User: Two sequences to begin with.
Target, cellular retinoic acid-binding protein 1 from Clupeocephala (perhaps one domain of it): MTLQAVIGSYRVAEKRTVPLKNGQTLLPHWKRAEPRVTAHFVVEDKEEKNFKDCKMVEKFVGTWKMISSDNFDDYMKALGVGFATRQVGNRTKPNLIVTVDDQGTICLKSQSTFKTTEIKFKLNEPFEETTADDRKTRTVVTLENGKLVQKQNWDGKETNIEREITDGKLIAKCIMGDVVAVRTYVKEA
Starting binder, a 63-residue minibinder: LLNLEGLTGAEKIREIQLMASLIKFMAYKELYKASPGLSKSERKAFLQPIADFDADIERRFGQ

Structure prediction before any mutation:
């Protein structure tokens, strides 16, 4: 805990111990635990951000049926996906299932007749992901202006998948360089 | 997923042939993933047929 110790790092109390008068009223003011106030303030900032993030993520929770997919072949080409795998991707419309557990762990599950894949993560915490097209990425998912932004890095390359709720639909924009694909989902029941 | 709606007879046949090839391709990939403990040479032997299937599928069905 930075706090405590941290009391030592705040040395403020030590600086005030230099020849205390017996008017000892000076001792109480350095007990304001300014380090503690600072630590509480920092903790409160994190808790407020986590509350906002939790509230924003709830919008994405549910089972989403894909109703359209635009430019996805070109996106897959930009990723370096081979022809056969792209043909599979072009012919599948997997459901997206989003859940959040009581520990704040988010699960994105892609479900189709061929394959079900899933990733589990906490916001802002990097993790290793094996993608449906068999890339092994270092992935971080963040909340940016109400969007759930999944950043994947591999082999010195980067792609982003931005998901947002617009008019009750989940819009997933897949971005690689200048190539943008858009996949649209509606909530199941 | 096989969808033949709106296709001519020749287009149906081509789509069925492509789907059969894609199923074989995907089965090979799944078997590779299910085969842990492969040596480097064994891994190469598995990966080459997958690359060959992809190239063959592209040659047969690509523009």
């Amino acid at each position: 805990m930075t706090l405590q110790a941290v009391i030592g790092s705040y040395r403020v109390a030590e600086k005030r111990t230099v020849p205390l008068k017996n008017g000892q009223t000076l001792l109480p003011h350095w007990k304001r635990a300014e380090p503690r106030v600072t630590a509480h303030f920092v903790v409160e900032d994190k808790e407020e951000k986590n509350f906002k993030d939790c509230k924003m993520v709830e919008k994405f929770v549910g089972t989403w049926k894909m109703i359209s997919s635009d430019n996805f072949d070109d996106y897959m080409k930009a990723l370096g996906v081979g022809f056969a795998t792209r043909q599979v991707g072009n012919r599948t419309k997997p459901n997206l299932i989003v859940t959040v557990d009581d520990q704040g762990t988010i699960c994105l599950k892609s479900q189709s007749t061929f394959k079900t894949t899933e990733i589990k993560f906490k916001l802002n915490e990097p993790f290793e992901e094996t993608t449906a097209d068999d890339r092994k990425t270092r992935t971080v998912v963040t909340l940016e202006n109400g969007k759930l932004v999944q950043k994947q890095n591999w082999d010195g390359k980067e792609t982003n998948i931005e998901r947002e709720i617009t008019d009750g639909k989940l819009i997933a924009k897949c971005i690689m360089g200048d190539v943008v694909a858009v996949r649209t989902y509606v909530k199941e029941a | 997923l096989l969808n033949l709606e709106g296709l001519t007879g020749a287009e149906k046949i081509r789509e069925i042939q492509l789907m059969a090839s894609l199923i074989k391709f995907m089965a090979y990939k799944e078997l590779y993933k299910a085969s842990p403990g492969l040596s480097k040479s064994e891994r190469k032997a598995f990966l080459q047929p997958i690359a060959d299937f992809d190239a063959d599928i592209e040659r047969r069905f690509g523009q």
Where does the binder sit, and what holds it there?

Model: The target is a small protein that carries retinoic acid inside cells. Everything said here about structure and binding comes from a prediction model, not from a laboratory test.

The modelled site centers on a short target helix carrying F83, A84, T85, Q87, V88 and R91. Around it lie G82, T92, F114 and K115 in loops, and D134 in a strand. It is a greasy patch with charges at its edges.

Two binder helices cover it. On helix 1, L22, F25 and M26 pack against A84, T85, Q87 and V88, while I23 packs on F114. Charged residues surround them: E15 pairs with the target's R91, E30 with K115, and K29 and K33 with D134. K29 also hydrogen-bonds to T85, and K33 sits close to K115, a like charge. On helix 2, I57, E58 and F61 pack on F83, I57 also reaches A84, and D54 touches G82 and uses its side chain to hydrogen-bond to the backbone of F83 and A84.

User: Start with helix 1 and a triple variant: E11→D, M26→E and E30→A. What do the old residues do?

Model: E11 has no steady contact with the target. M26 packs on V88, and E30 forms a salt bridge with K115. With all three mutations, predicted affinity stays about the same, so the starting design remains the working design.

In the model, E26 still packs on V88 and also pairs with K115, while A30 touches nothing. The new glutamate probably replaces the negative charge lost at position 30. K29 loses its salt bridge with D134, without a visible penalty overall.

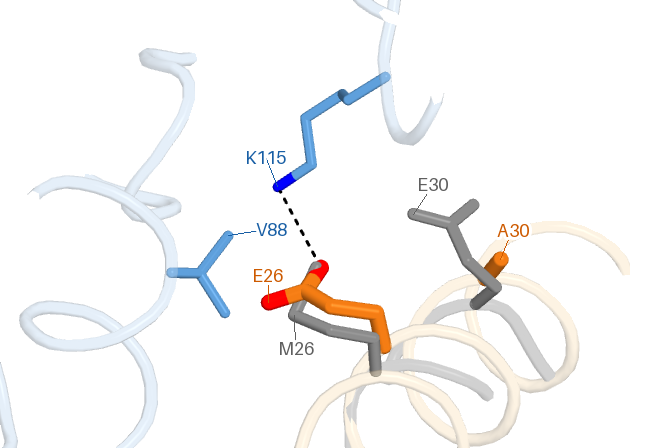
Close-up of M26→E and E30→A with the target's V88 and K115; old side chains are gray, new ones orange and target residues blue. The close-ups each come from a single predicted structure, whose polar contacts are dashed; the text goes by what most predictions agree on, which may be fewer bonds.

User: Next, the loop at the binder's start: L2→F. Does L2 touch the target?

Model: No, L2 has no steady contact. The mutation is expected to make no real difference, and the working design is unchanged. F2 finds no steady contact either, which fits the flat result: a larger aromatic ring offers little if it meets nothing.

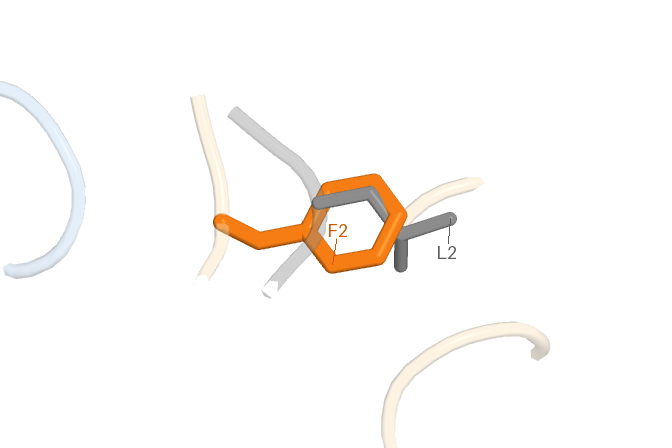
Close-up of L2→F, with no target residue close enough to be drawn.

User: Now helix 2, with D54→L. That swaps a charged side chain for a greasy one, right where D54 touches G82 and hydrogen-bonds to the backbone of F83 and A84.

Model: Predicted affinity decreases sharply, and the mutation is not kept. The model no longer settles on a dependable placement for the binder, so no new contacts can be read. The likely reason is that leucine's side chain cannot form hydrogen bonds, leaving those backbone groups without their partner.

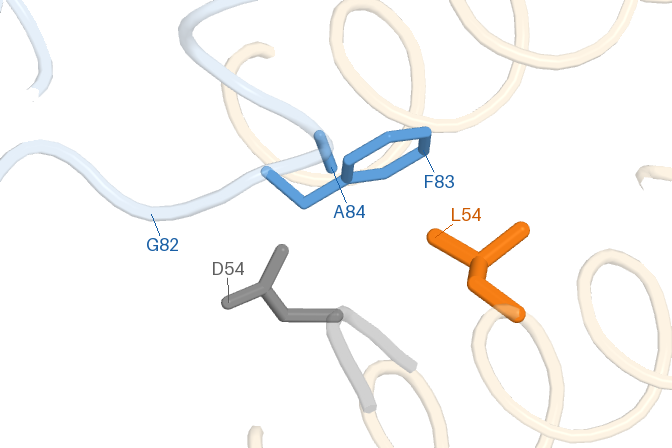
Close-up of D54→L, with the variant laid onto the earlier design's pose, beside the target's G82, F83 and A84.

User: What about L1→F, L22→I and E58→D together? L1 is in the loop, L22 on helix 1 and E58 on helix 2.

Model: L1 only grazes R91, T113 and F114 of the target. L22 is more central, packing on A84, Q87 and V88, and E58 packs on F83.

The trio is expected to hurt, so the working design stays put. F1 does gain packing on R91 and F114, and M19 now reaches R91 too. But I22 keeps only Q87, I57 loses A84, and D58 still packs on F83. The thinner packing around A84 and V88 may outweigh the gains, though the three mutations can't be separated.

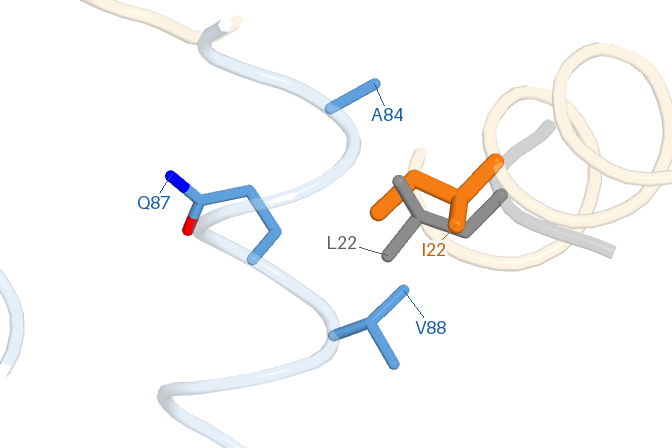
Close-up of L22→I with the target's A84, Q87 and V88.

User: Another triple variant: E15→D, F25→M and E58→D. The first and last shorten an acid while keeping its charge, and the middle one trades an aromatic ring for a flexible chain.

Model: The old residues all work at the interface: E15 pairs with R91, F25 packs on A84 and T85, and E58 packs on F83. Predicted affinity decreases by a large margin, and none of the three is carried forward.

No trustworthy pose comes out of the model, so the new contacts are unknown. Shorter acids may reach their partners less well, but the result doesn't show which mutation does the damage.

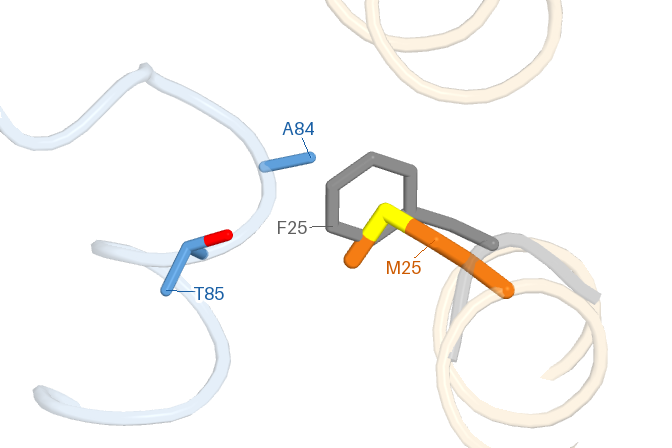
Close-up of F25→M with the target's A84 and T85.

User: Then F61→D, near the end of helix 2. F61 packs on F83, so this puts a negative charge where two aromatic rings meet.

Model: This single mutation is expected to hurt badly, and F61 stays. The model again fails to place the binder reliably. An inference from polarity fits: aspartate is small and charged, a poor partner for the greasy ring of F83.

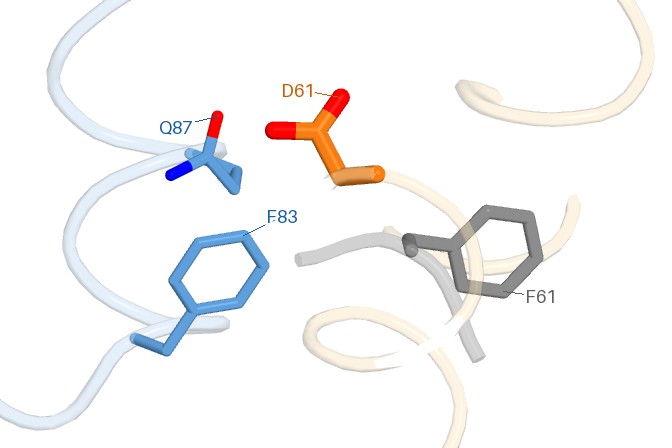
Close-up of F61→D with the target's F83 and Q87.

User: F46→M is also on helix 2. What does F46 touch?

Model: Nothing steadily on the target. Even so, predicted affinity increases, and F46→M joins the working design. M46 makes no steady contact either, so the contacts don't explain the gain. An effect within the binder itself is possible, but nothing here shows one.

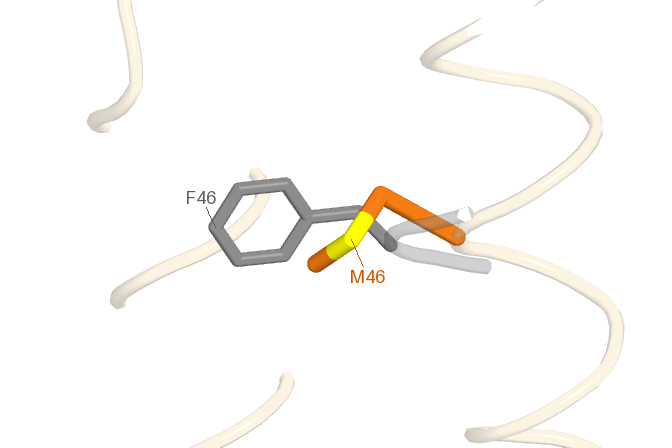
Close-up of F46→M, with no target residue close enough to be drawn.

User: On that updated design, consider E58→D with F61→Y. One shortens an acid, and the other adds a hydroxyl to the ring. Both old residues pack on F83.

Model: Predicted affinity decreases, so E58 and F61 are retained. Yet D58 and Y61 both still pack on F83, and F25 even gains contact with T85. The list of contacts therefore doesn't account for the loss. The extra polarity of tyrosine beside F83 could contribute, as could the shorter acid, but the pair can't be split.

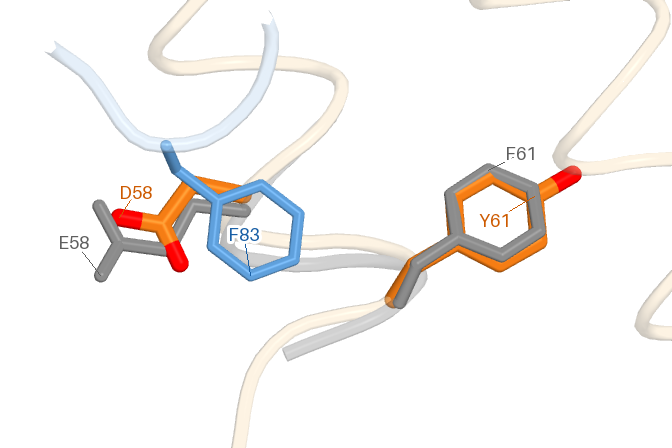
Close-up of E58→D and F61→Y with the target's F83.

User: Now a loop position, S35→N. It exchanges one small polar residue for a somewhat larger one.

Model: S35 has no steady contact with the target. Predicted affinity barely moves, and the working design keeps its serine. N35 is equally detached from the target, so a neutral result is unsurprising.

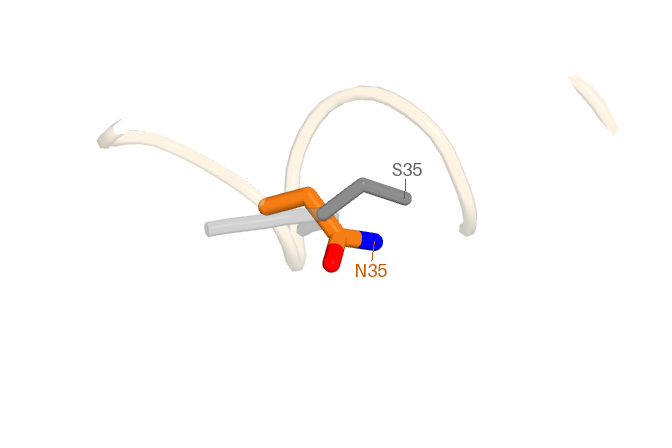
Close-up of S35→N, with no target residue close enough to be drawn.

User: Back to the middle of helix 1, with F25→L. It stays greasy but loses the ring.

Model: In the current working design, F25 packs on A84. The swap leaves predicted affinity about level, and F25 is kept.

The contacts do thin out: L25 only brushes A84, K29 loses its salt bridge with D134, and D54 loses its hydrogen bond to the backbone of A84. Leucine is still hydrophobic, which may be why the change is tolerated, but the lost contacts would have suggested a worse result.

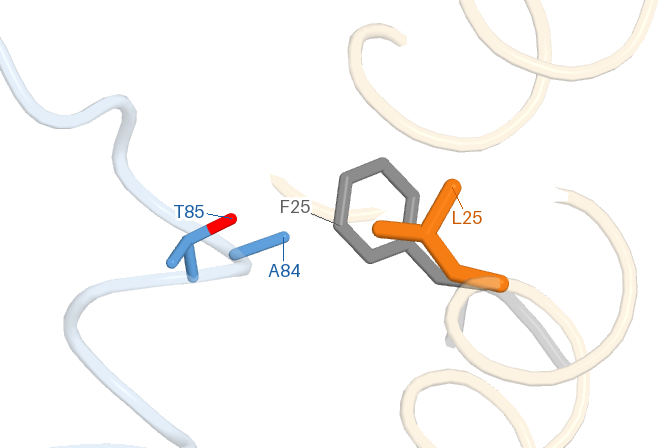
Close-up of F25→L with the target's A84 and T85.

User: L2→F comes back, now paired with P49→F on helix 2. Do L2 and P49 touch anything in the working design?

Model: Neither has a steady contact. Together the two mutations are expected to help, and both are carried forward.

This time F2 packs on the target's R91 and F114, while F49 touches nothing and I57 loses A84. The new aromatic contact is a plausible source of the gain. Still, L2→F did nothing noticeable alone on the starting design, and P49→F is never tested by itself, so the credit stays shared.

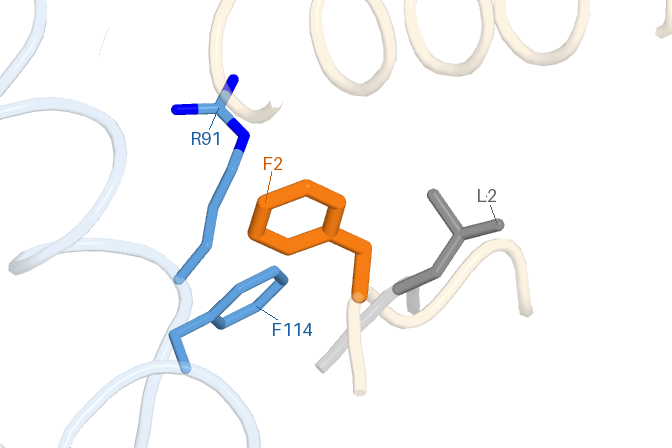
Close-up of L2→F with the target's R91 and F114, the old binder laid onto the new pose.

User: Next is a set of three: S21→D and L31→I on helix 1, with Q48→R on helix 2. Two of them add charge.

Model: None of the old residues has a steady contact with the target. Predicted affinity increases, and all three mutations enter the working design. D21, I31 and R48 don't make steady contacts either, so the interface offers no explanation, and no single mutation can claim the improvement.

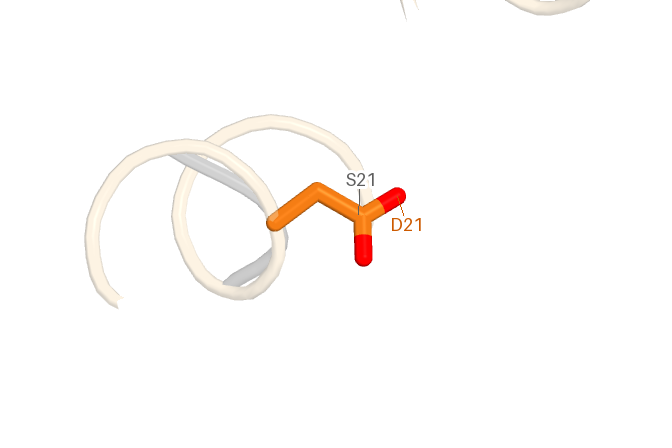
Close-up of S21→D, with no target residue close enough to be drawn.

User: E15→D can now be judged alone. E15 forms the salt bridge with R91, and aspartate keeps the charge on a shorter side chain.

Model: The mutation is expected to hurt, and E15 stays in place. D15 still pairs with R91 in the model, so charge alone doesn't seem to be enough. Glutamate's extra length probably suits this pairing better.

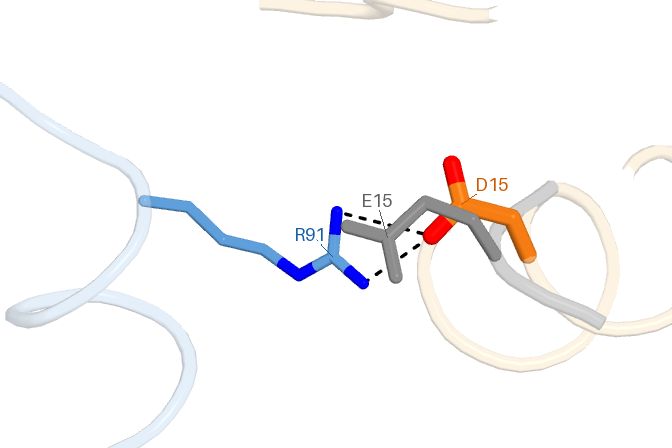
Close-up of E15→D with the target's R91.

User: And E58→V, also alone? E58 packs on F83, so a greasy valine might seem at home there.

Model: Predicted affinity drops a long way, and the working design keeps E58. V58 does still pack on F83, but neighboring F61 loses its own contact with that ring. Valine is shorter than glutamate and has no charge, and either difference could matter.

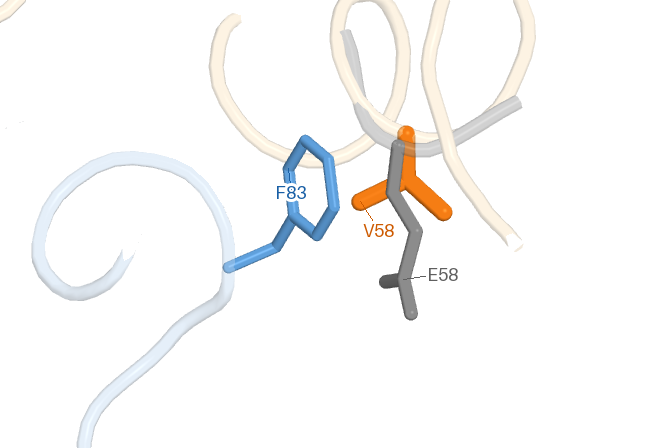
Close-up of E58→V with the target's F83.

User: D54→L can be tried on the improved background too. What does D54 do there?

Model: Its side chain hydrogen-bonds to the backbone of A84. With leucine, predicted affinity again decreases sharply, and D54 is retained.

This time the contacts can be read. L54 only skims A84, and although I57 gains packing on A84, that doesn't rescue the variant. The lost hydrogen bond remains the likeliest reason.

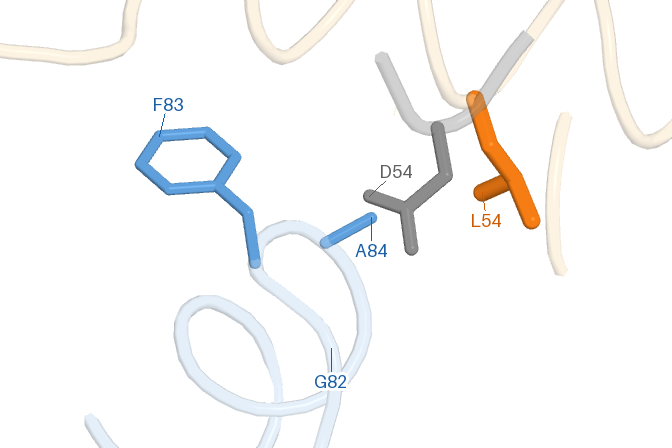
Close-up of D54→L with the target's G82, F83 and A84.

User: Now L22→Q with K33→M. One puts a polar group into the greasy patch, and the other removes a positive charge.

Model: L22 packs on A84, Q87 and V88. K33 pairs with D134, though it also sits near the like-charged K115. The double variant is expected to hurt severely, so neither mutation is adopted.

Q22 keeps only V88, M33 has no steady contact, and M26 loses V88. D54 gains packing on G82 and F83, which isn't enough to compensate. Less greasy packing and a missing salt bridge both fit the drop, but their shares are unknown.

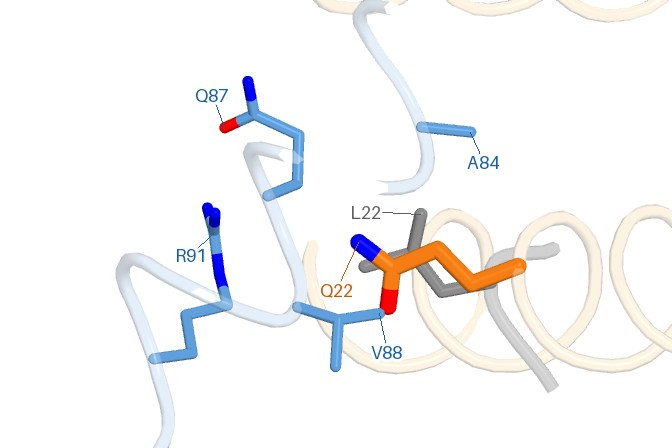
Close-up of L22→Q with the target's A84, Q87, V88 and R91.

User: So which design comes out best overall?

Model: The working design carrying L2→F, S21→D, L31→I, F46→M, Q48→R and P49→F. Its predicted affinity is far above that of the starting design, and its modelled interface is confident.
Best design: LFNLEGLTGAEKIREIQLMADLIKFMAYKEIYKASPGLSKSERKAMLRFIADFDADIERRFGQ

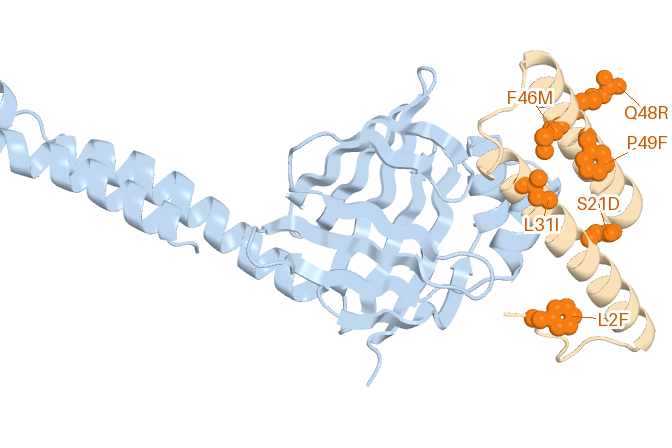
The whole final complex, with the target pale blue, the binder pale orange and the side chains that differ from the start shown as orange spheres.

User: What does this target want from a binder, then?

Model: The predictions favor keeping the core contacts and looking for gains around them. None of the six changed residues holds a steady contact in the final model, not even F2, so the reasons for the improvement stay largely open.

On helix 2, position 54 calls for an aspartate that can hydrogen-bond to the target's backbone near A84; leucine fails there on both backgrounds. Position 61 needs an aromatic residue against F83. Aspartate is strongly disfavored, and tyrosine is doubtful, having been tried only alongside E58→D. Position 58 favors glutamate: valine alone is very costly, and aspartate appears only in combinations that lose.

On helix 1, position 15 favors a long acid facing R91. Position 22 appears to want leucine against A84, Q87 and V88, though isoleucine and glutamine were each tested only with other mutations. Position 25 accepts phenylalanine or leucine, while methionine is unresolved. Position 26 can probably take methionine or glutamate, the latter having been tried with E30→A. A lysine at 33, facing D134, looks useful but was never isolated.

I23, K29 and I57 also touch the target, but no mutation tests them. What to avoid is clearest around F83 and A84: a charge in place of the F61 ring, or a greasy side chain in place of D54 or E58.